Fitting a nanobody to the ribonuclease P protein

How can a binder cover exposed nonpolar side chains when lysines and arginines stand all around them? That is the problem posed by this site on the protein component of ribonuclease P from Gammaproteobacteria.

The target sequence is: MASNRPKRRGKFSFPRHRRLLAAEQYKRVFANPIRSADQYFTVLARVNDQDYPRLGLAISRKAAASAVQRNRIKRVIRESFRHNPSELPAADVVVMARPLAATTASTELGISLARHWSRVRRKCDAC

The starting nanobody is: QVQLVESGGGLVQPGGSLRLSCVDSRSTFSTRYENWYRQAPGKERELVAALLDDVPPNYADSVKGRFTISRDNAKNTVYLQMRDLKPEDTAVYYCNLKDLENLVETPWGQGTQVTVSS

Folding the sequences together gives this model.
Amino acid sequence: MASNRPKRRGKFSFPRHRRLLAAEQYKRVFANPIRSADQYFTVLARVNDQDYPRLGLAISRKAAASAVQRNRIKRVIRESFRHNPSELPAADVVVMARPLAATTASTELGISLARHWSRVRRKCDAC
Amino acid sequence: QVQLVESGGGLVQPGGSLRLSCVDSRSTFSTRYENWYRQAPGKERELVAALLDDVPPNYADSVKGRFTISRDNAKNTVYLQMRDLKPEDTAVYYCNLKDLENLVETPWGQGTQVTVSS
């Protein structure tokens, strides 16, 4: 008896085309980014030529030594990005974590990220 | 003022190998975007390889499968391992480090010459 659970993909999924995957995509962002930073994250962004935002992650070992910690931070960022589509412009966005993020509750990280999305949108609109 | 120092270049026959080194004394950078570029005579400087945490290392199409970028944190050194070298790889090779936290980029160094010739 075969049982296949349907993939849980809703309107908040994180498909491949919403990810930054290539070195040239990252290079473009890093050349002249819009920046938003607080005690948990540094967010770099650059307006893209798509009609949707894309997300890249750069979570260093200095920010979080264990893979478990890094994976938690990545999950929090991805969840925030997926569930706040109206807060982000059509921009390529790279999120870096700072060391304090590794020991901070996911709820507090989520509040910080929402603030970053709003700030990036405002800076993109002012361009 | 911090400068990266490239080394390991030289004259090599086609099919040969070289390992380039780039010593970086800026141990305090938190998130490092580390790159190798090359510039052949009469051409623009081009990105060859890039290394960033959580992103698989990436390469120019012309060097994929032949070049490998890596980092030794204990020695503060970035490497470019070059195999199956071709005359088209002849160039001055430069390393570049950007601190993504502070958006500070190292100045270009002298580079290291790689010459692939029969």
């Amino acid at each position: 008896m075969a049982s296949n659970r349907p993939k849980r993909r809703g309107k908040f999924s994180f498909p491949r085309h919403r990810r930054l995957l290539a070195a040239e995509q990252y290079k473009r962002v890093f050349a002249n980014p819009i920046r938003s930073a607080d005690q948990y994250f540094t967010v770099l962004a650059r307006v893209n030529d798509q009609d949707y935002p894309r997300l890249g992650l750069a979570i260093s070992r200095k920010a979080a030594a264990s893979a478990v910690q890094r994976n938690r931070i990545k999950r929090v960022i991805r969840e925030s990005f997926r569930h706040n589509p109206s807060e982000l412009p059509a921009a390529d966005v790279v999120v870096m974590a700072r060391p304090l993020a590794a020991t901070t509750a996911s709820t507090e990280l989520g509040i910080s990220l929402a603030r970053h999305w709003s700030r990036v949108r405002r800076k993109c609109d002012a361009c | 003022q911090v400068q990266l120092v490239e080394s390991g270049g030289g004259l090599v026959q086609p099919g040969g190998s070289l390992r380039l080194s780039c010593v970086d004394s800026r141990s305090t950078f938190s998130t490092r975007y580390e790159n190798w570029y090359r510039q052949a005579p009469g051409k623009e400087r081009e990105l060859v390889a890039a290394l960033l945490d959580d992103v698989p290392p990436n390469y120019a199409d012309s060097v994929k499968g032949r070049f490998t970028i890596s980092r030794d944190n204990a020695k503060n050194t970035v490497y470019l391992q070059m195999r199956d070298l071709k005359p088209e790889d002849t160039a001055v090779y430069y390393c570049n480090l950007k601190d993504l936290e502070n958006l500070v980029e190292t100045p270009w160094g002298q580079g290291t010459q790689v010459t692939v010739s029969s």

All structures and outcomes here are computed predictions, and real binding may differ. Residues are numbered sequentially along each chain, without an antibody numbering scheme. Each variant makes one replacement in the template, the best nanobody so far, and is compared with it.

The binder's Tyr33, in CDR1, rests against target Phe30. What does tryptophan in place of Tyr33 do? It is predicted to be neutral, and the template stays. Tryptophan keeps the contact and reaches target Lys27, while binder Lys98 gains packing against Phe30. A larger aromatic ring seems to fit without adding much.

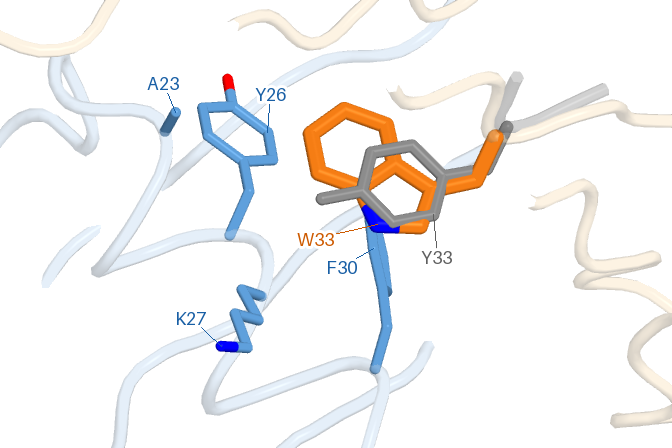
Tryptophan in place of Tyr33, with the old side chain gray, the new one orange, and target Ala23, Tyr26, Lys27 and Phe30 blue. Only one of the repeated predictions is pictured each time, with dashes for its possible hydrogen bonds; the description keeps to bonds found in a majority of the models.

Nearby, binder Thr31 touches target Met96. How does isoleucine in place of Thr31 fare? Predicted binding is about the same, so threonine remains. Isoleucine also touches Met96. Binder Glu101 gains a salt bridge to target Arg35 as binder Asp54 loses one to target Lys74, changes that may offset each other.

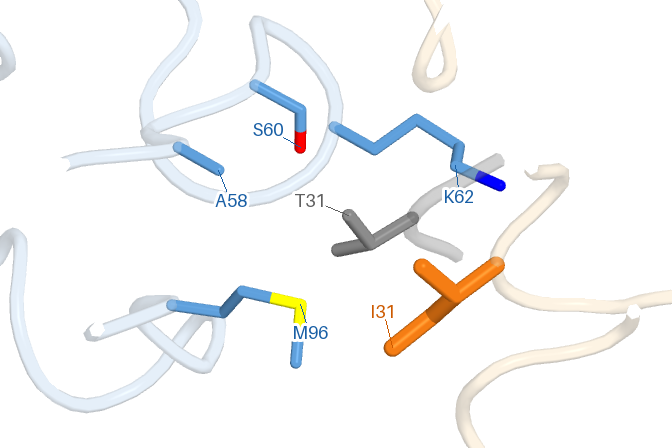
Isoleucine in place of Thr31, with target Ala58, Ser60, Lys62 and Met96.

In CDR3, Leu100 lies against target Phe30 and Met96. What follows from tryptophan in place of Leu100? The predicted effect is strongly negative, and the variant is dropped. It cannot be placed reliably on the target, so its contacts are unknown. The double ring may be too bulky for this space.

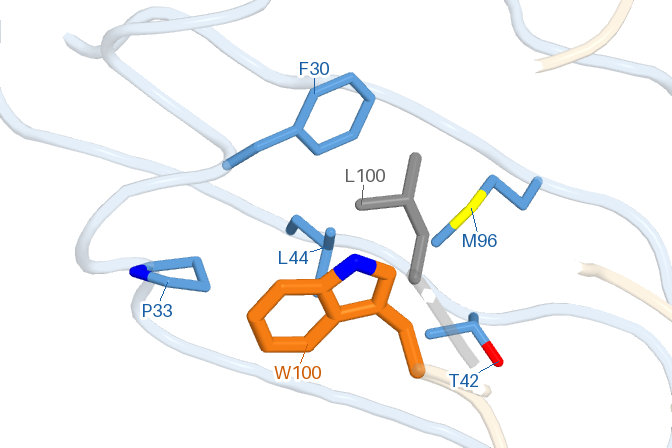
Tryptophan in place of Leu100, with target Phe30, Pro33, Thr42, Leu44 and Met96.

In CDR2, Val55 contacts target Tyr26. What about methionine in place of Val55? The variant is predicted to bind more tightly and becomes the template. Methionine meets target Ala58 instead, and binder Asp54 stops packing against target Lys74. A longer, flexible side chain may settle better here, though the contacts alone do not explain the gain.

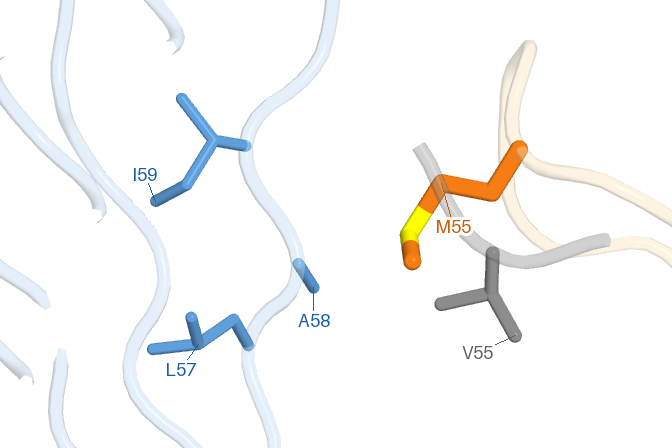
Methionine in place of Val55, with the old binder laid onto the new pose beside target Leu57, Ala58 and Ile59.

Ser30 of CDR1 only grazes target Lys62. What does glutamine in place of Ser30 do? The variant performs about as well as the template in silico and is not kept. Glutamine makes equally slight contact, suggesting that this position is peripheral.

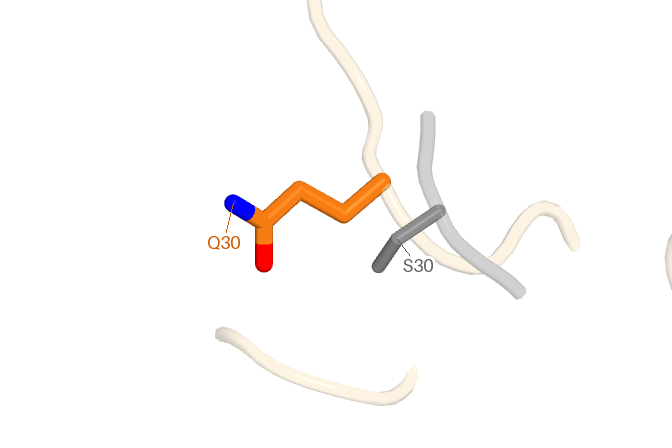
Glutamine in place of Ser30, with no target residue near enough to draw.

Asp53 of CDR2 touches target Ser60 and forms a salt bridge with target Lys62. How does tryptophan in place of Asp53 compare? It underperforms in silico, so aspartate stays. The ring covers target Ala58, Ser60 and Met96, but the salt bridge is gone and binder Leu52 loses contact with Ala58. The new packing apparently fails to repay those losses.

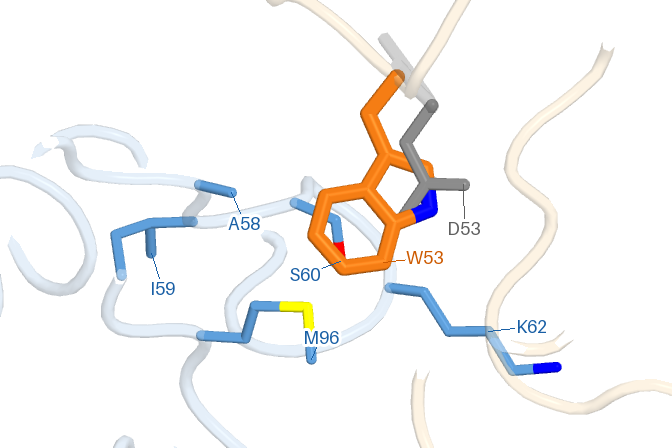
Tryptophan in place of Asp53, with target Ala58, Ser60, Lys62 and Met96.

Asn58, also in CDR2, sits against target Ala23. What happens with lysine in place of Asn58? The replacement is predicted to be beneficial and is carried forward. Lysine lies along target Ala23 and Tyr26 and donates a hydrogen bond to the backbone of target Leu21. Its length probably serves twice, supplying a hydrocarbon stretch for packing and bringing the amino group within reach of a carbonyl.

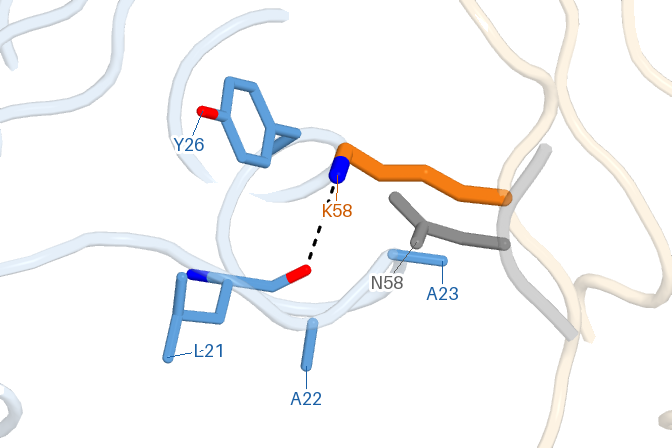
Lysine in place of Asn58, with target Leu21, Ala22, Ala23 and Tyr26.

Leu52 of CDR2 presses on target Phe30. What is the effect of methionine in place of Leu52? The variant is predicted to bind far more weakly and is discarded. No dependable model of the complex emerges. Since both residues are hydrophobic, leucine's branched shape may be what matters.

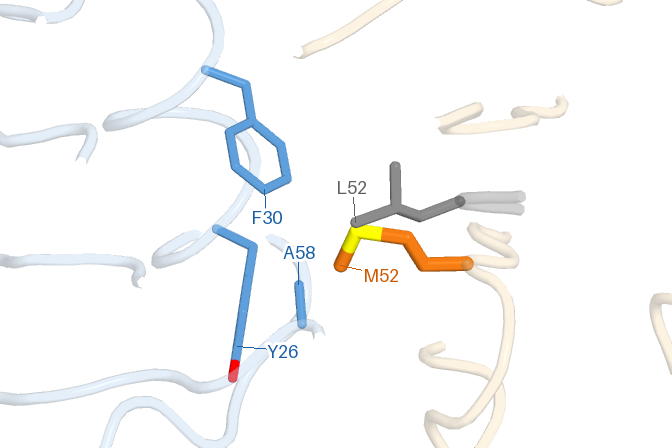
Methionine in place of Leu52, with target Tyr26, Phe30 and Ala58.

Glu101 of CDR3 makes a salt bridge and a backbone hydrogen bond with target Arg35, and both touches and hydrogen-bonds to target Thr42. How does phenylalanine in place of Glu101 fare? The predicted effect is negative, and glutamate is retained. Of those contacts only the backbone bond survives, although binder Leu100 now reaches target Leu44. Losing the carboxylate's polar interactions is the likely cost.

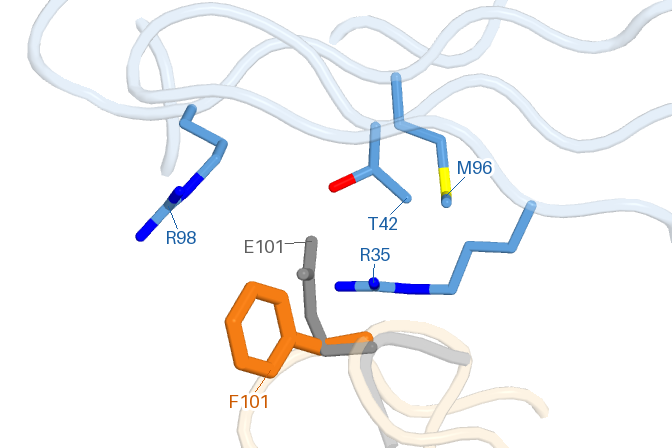
Phenylalanine in place of Glu101, with target Arg35, Thr42, Met96 and Arg98.

Further along CDR3, Leu103 leans on target Pro33. What comes of tyrosine in place of Leu103? It is predicted to be strongly deleterious, leaving the template unchanged. Tyrosine still meets Pro33 and adds packing and a hydrogen bond with target Arg35, but binder Lys98 loses its bond to the backbone of target Phe30. The ring may shift the loop, though that one loss may not explain so large an effect.

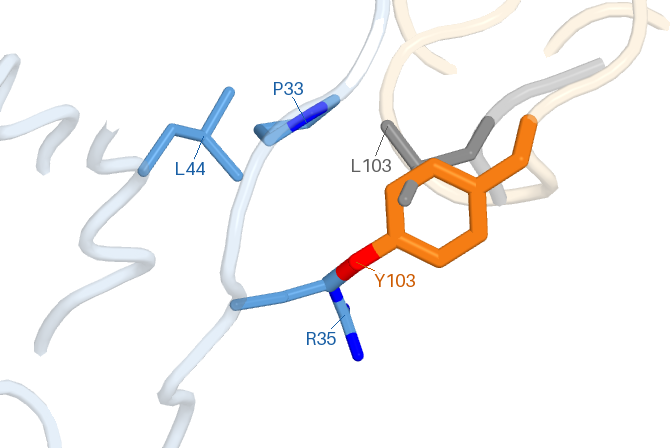
Tyrosine in place of Leu103, with target Pro33, Arg35 and Leu44.

In the current template, Thr31 just brushes target Met96. What does aspartate in place of Thr31 do? The variant underperforms by a wide margin in silico and is set aside. Its position on the target is uncertain. Because isoleucine is tolerated here, the trouble may be a charge next to nonpolar surface, or an altered CDR1 shape.

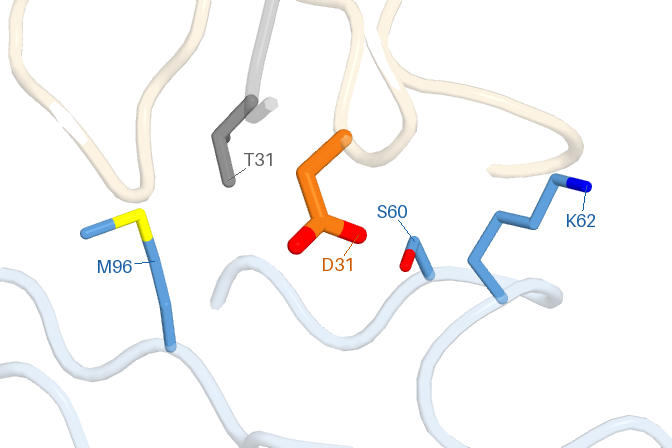
Aspartate in place of Thr31, with target Ser60, Lys62 and Met96.

Binder Tyr33 still lies against target Phe30. What about serine in place of Tyr33? Much weaker binding is predicted, and tyrosine stays. There is no trustworthy pose to inspect, but serine is probably too small and polar to cover the surface that tyrosine and tryptophan both reach.

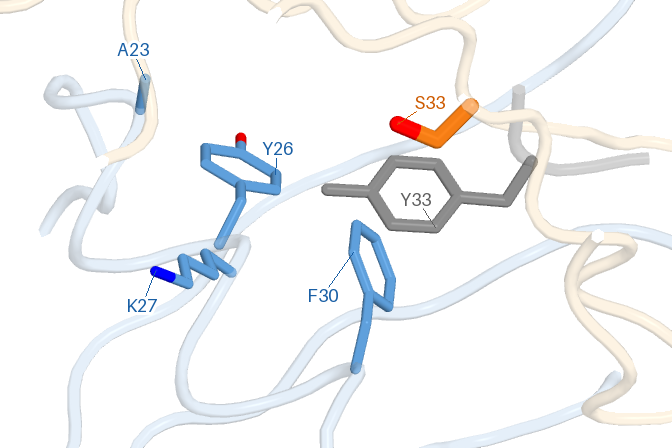
Serine in place of Tyr33, with target Ala23, Tyr26, Lys27 and Phe30.

Asp54 of CDR2 now touches target Arg61 and hydrogen-bonds to its backbone. How does glycine in place of Asp54 compare? The variant outperforms the template in silico and replaces it. Glycine forms a backbone-to-backbone hydrogen bond with target Ile59, and binder Met55 gains contact with target Tyr26. Having no side chain and more backbone freedom, glycine plausibly lets the two main chains approach.

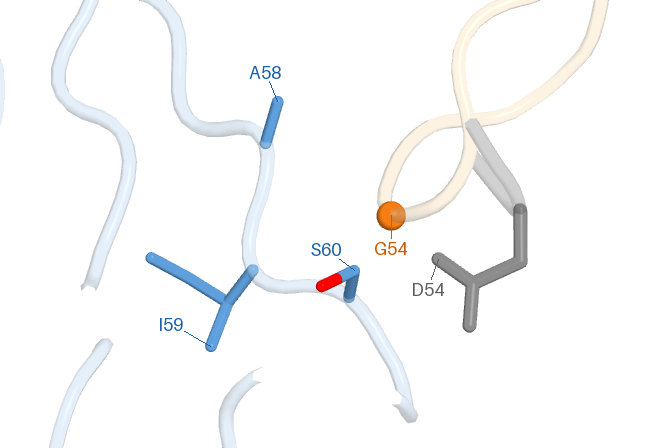
Glycine in place of Asp54, with the old binder laid onto the new pose beside target Ala58, Ile59 and Ser60.

What happens with valine in place of Tyr33, the binder ring that meets target Phe30? The predicted effect is strongly negative, so the template holds. As with serine, the complex cannot be modelled with confidence. Hydrophobic character alone seems insufficient, which points to a need for a large ring.

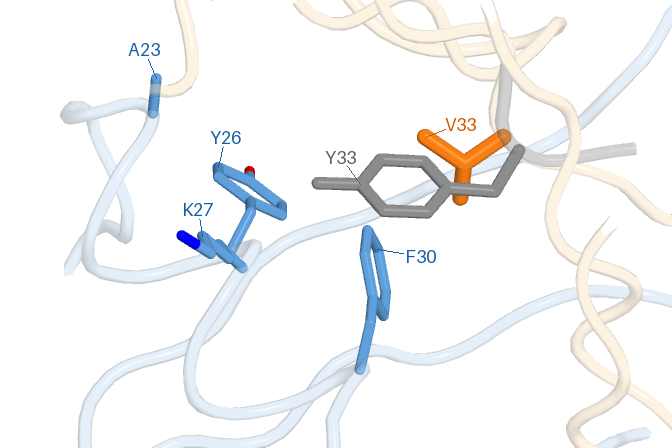
Valine in place of Tyr33, with target Ala23, Tyr26, Lys27 and Phe30.

Binder Leu52 now touches both Phe30 and Ala58 of the target. What follows from phenylalanine in place of Leu52? The variant is predicted to bind much more weakly and is not adopted. The ring keeps only Ala58, and binder Gly54 and Lys98 lose their hydrogen bonds to the target backbone at Ile59 and Ala31, respectively. Binder Asp53 gains contacts with target Arg61, and binder Met55 with target Ala58, but these apparently do not compensate. The rigid ring probably changes how the nanobody sits.

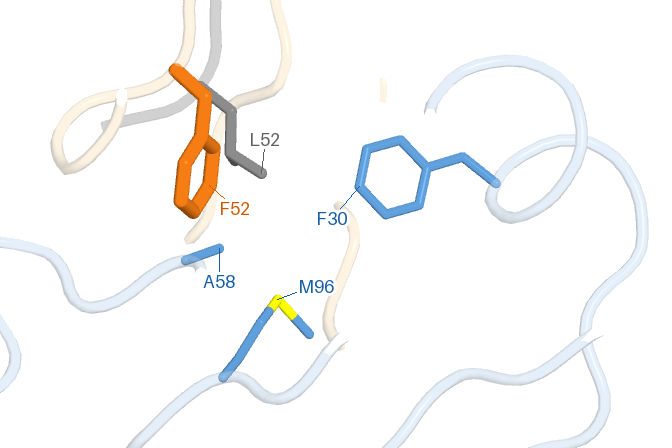
Phenylalanine in place of Leu52, with target Phe30, Ala58 and Met96.

Binder Leu100 lies among target Phe30, Leu44 and Met96. How does methionine in place of Leu100 fare? The replacement is predicted to be highly deleterious, and leucine remains. Methionine keeps Phe30 and Met96 but misses Leu44, while binder Asp53 trades contact with target Ser60 for a salt bridge to target Lys62. Together with the tryptophan result, this suggests a space closely matched to leucine's shape.

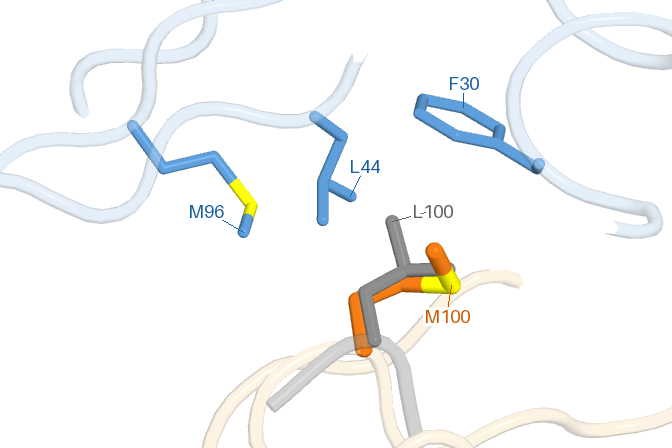
Methionine in place of Leu100, with target Phe30, Leu44 and Met96.

The best design carries glycine in place of Asp54, methionine in place of Val55 and lysine in place of Asn58, all in CDR2. It is predicted to bind far more tightly than the starting nanobody, and its interface is modelled with confidence.

Its sequence is: QVQLVESGGGLVQPGGSLRLSCVDSRSTFSTRYENWYRQAPGKERELVAALLDGMPPKYADSVKGRFTISRDNAKNTVYLQMRDLKPEDTAVYYCNLKDLENLVETPWGQGTQVTVSS

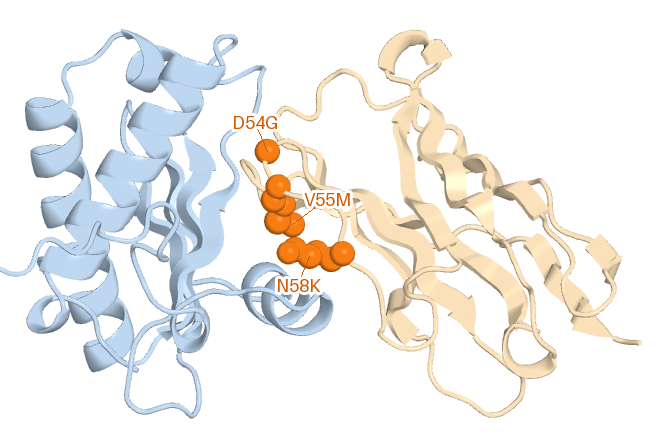
The whole final complex, with the target pale blue, the binder pale orange and the side chains that differ from the start as orange spheres.

What, then, does this target want? The predictions favor a closely fitted hydrophobic cluster around target Phe30, made of an aromatic ring at binder position 33 and leucines at 52 and 100. Beside it, they favor binder Leu103 against target Pro33, with binder Lys98 hydrogen-bonded to the target backbone. Acidic side chains are preferred over the aromatic alternatives tried at binder positions 53 and 101, the latter pairing with target Arg35 and Arg98. In CDR2, the predictions favor glycine at 54 and lysine at 58, both bonding to the target backbone, and methionine at 55 against target Tyr26.

They argue against shrinking the binder's Tyr33, reshaping its leucines at 52, 100 and 103, or putting aspartate at 31, even though the target is rich in positive charge. Extra aromatic bulk brings no predicted benefit at any position where it is tried.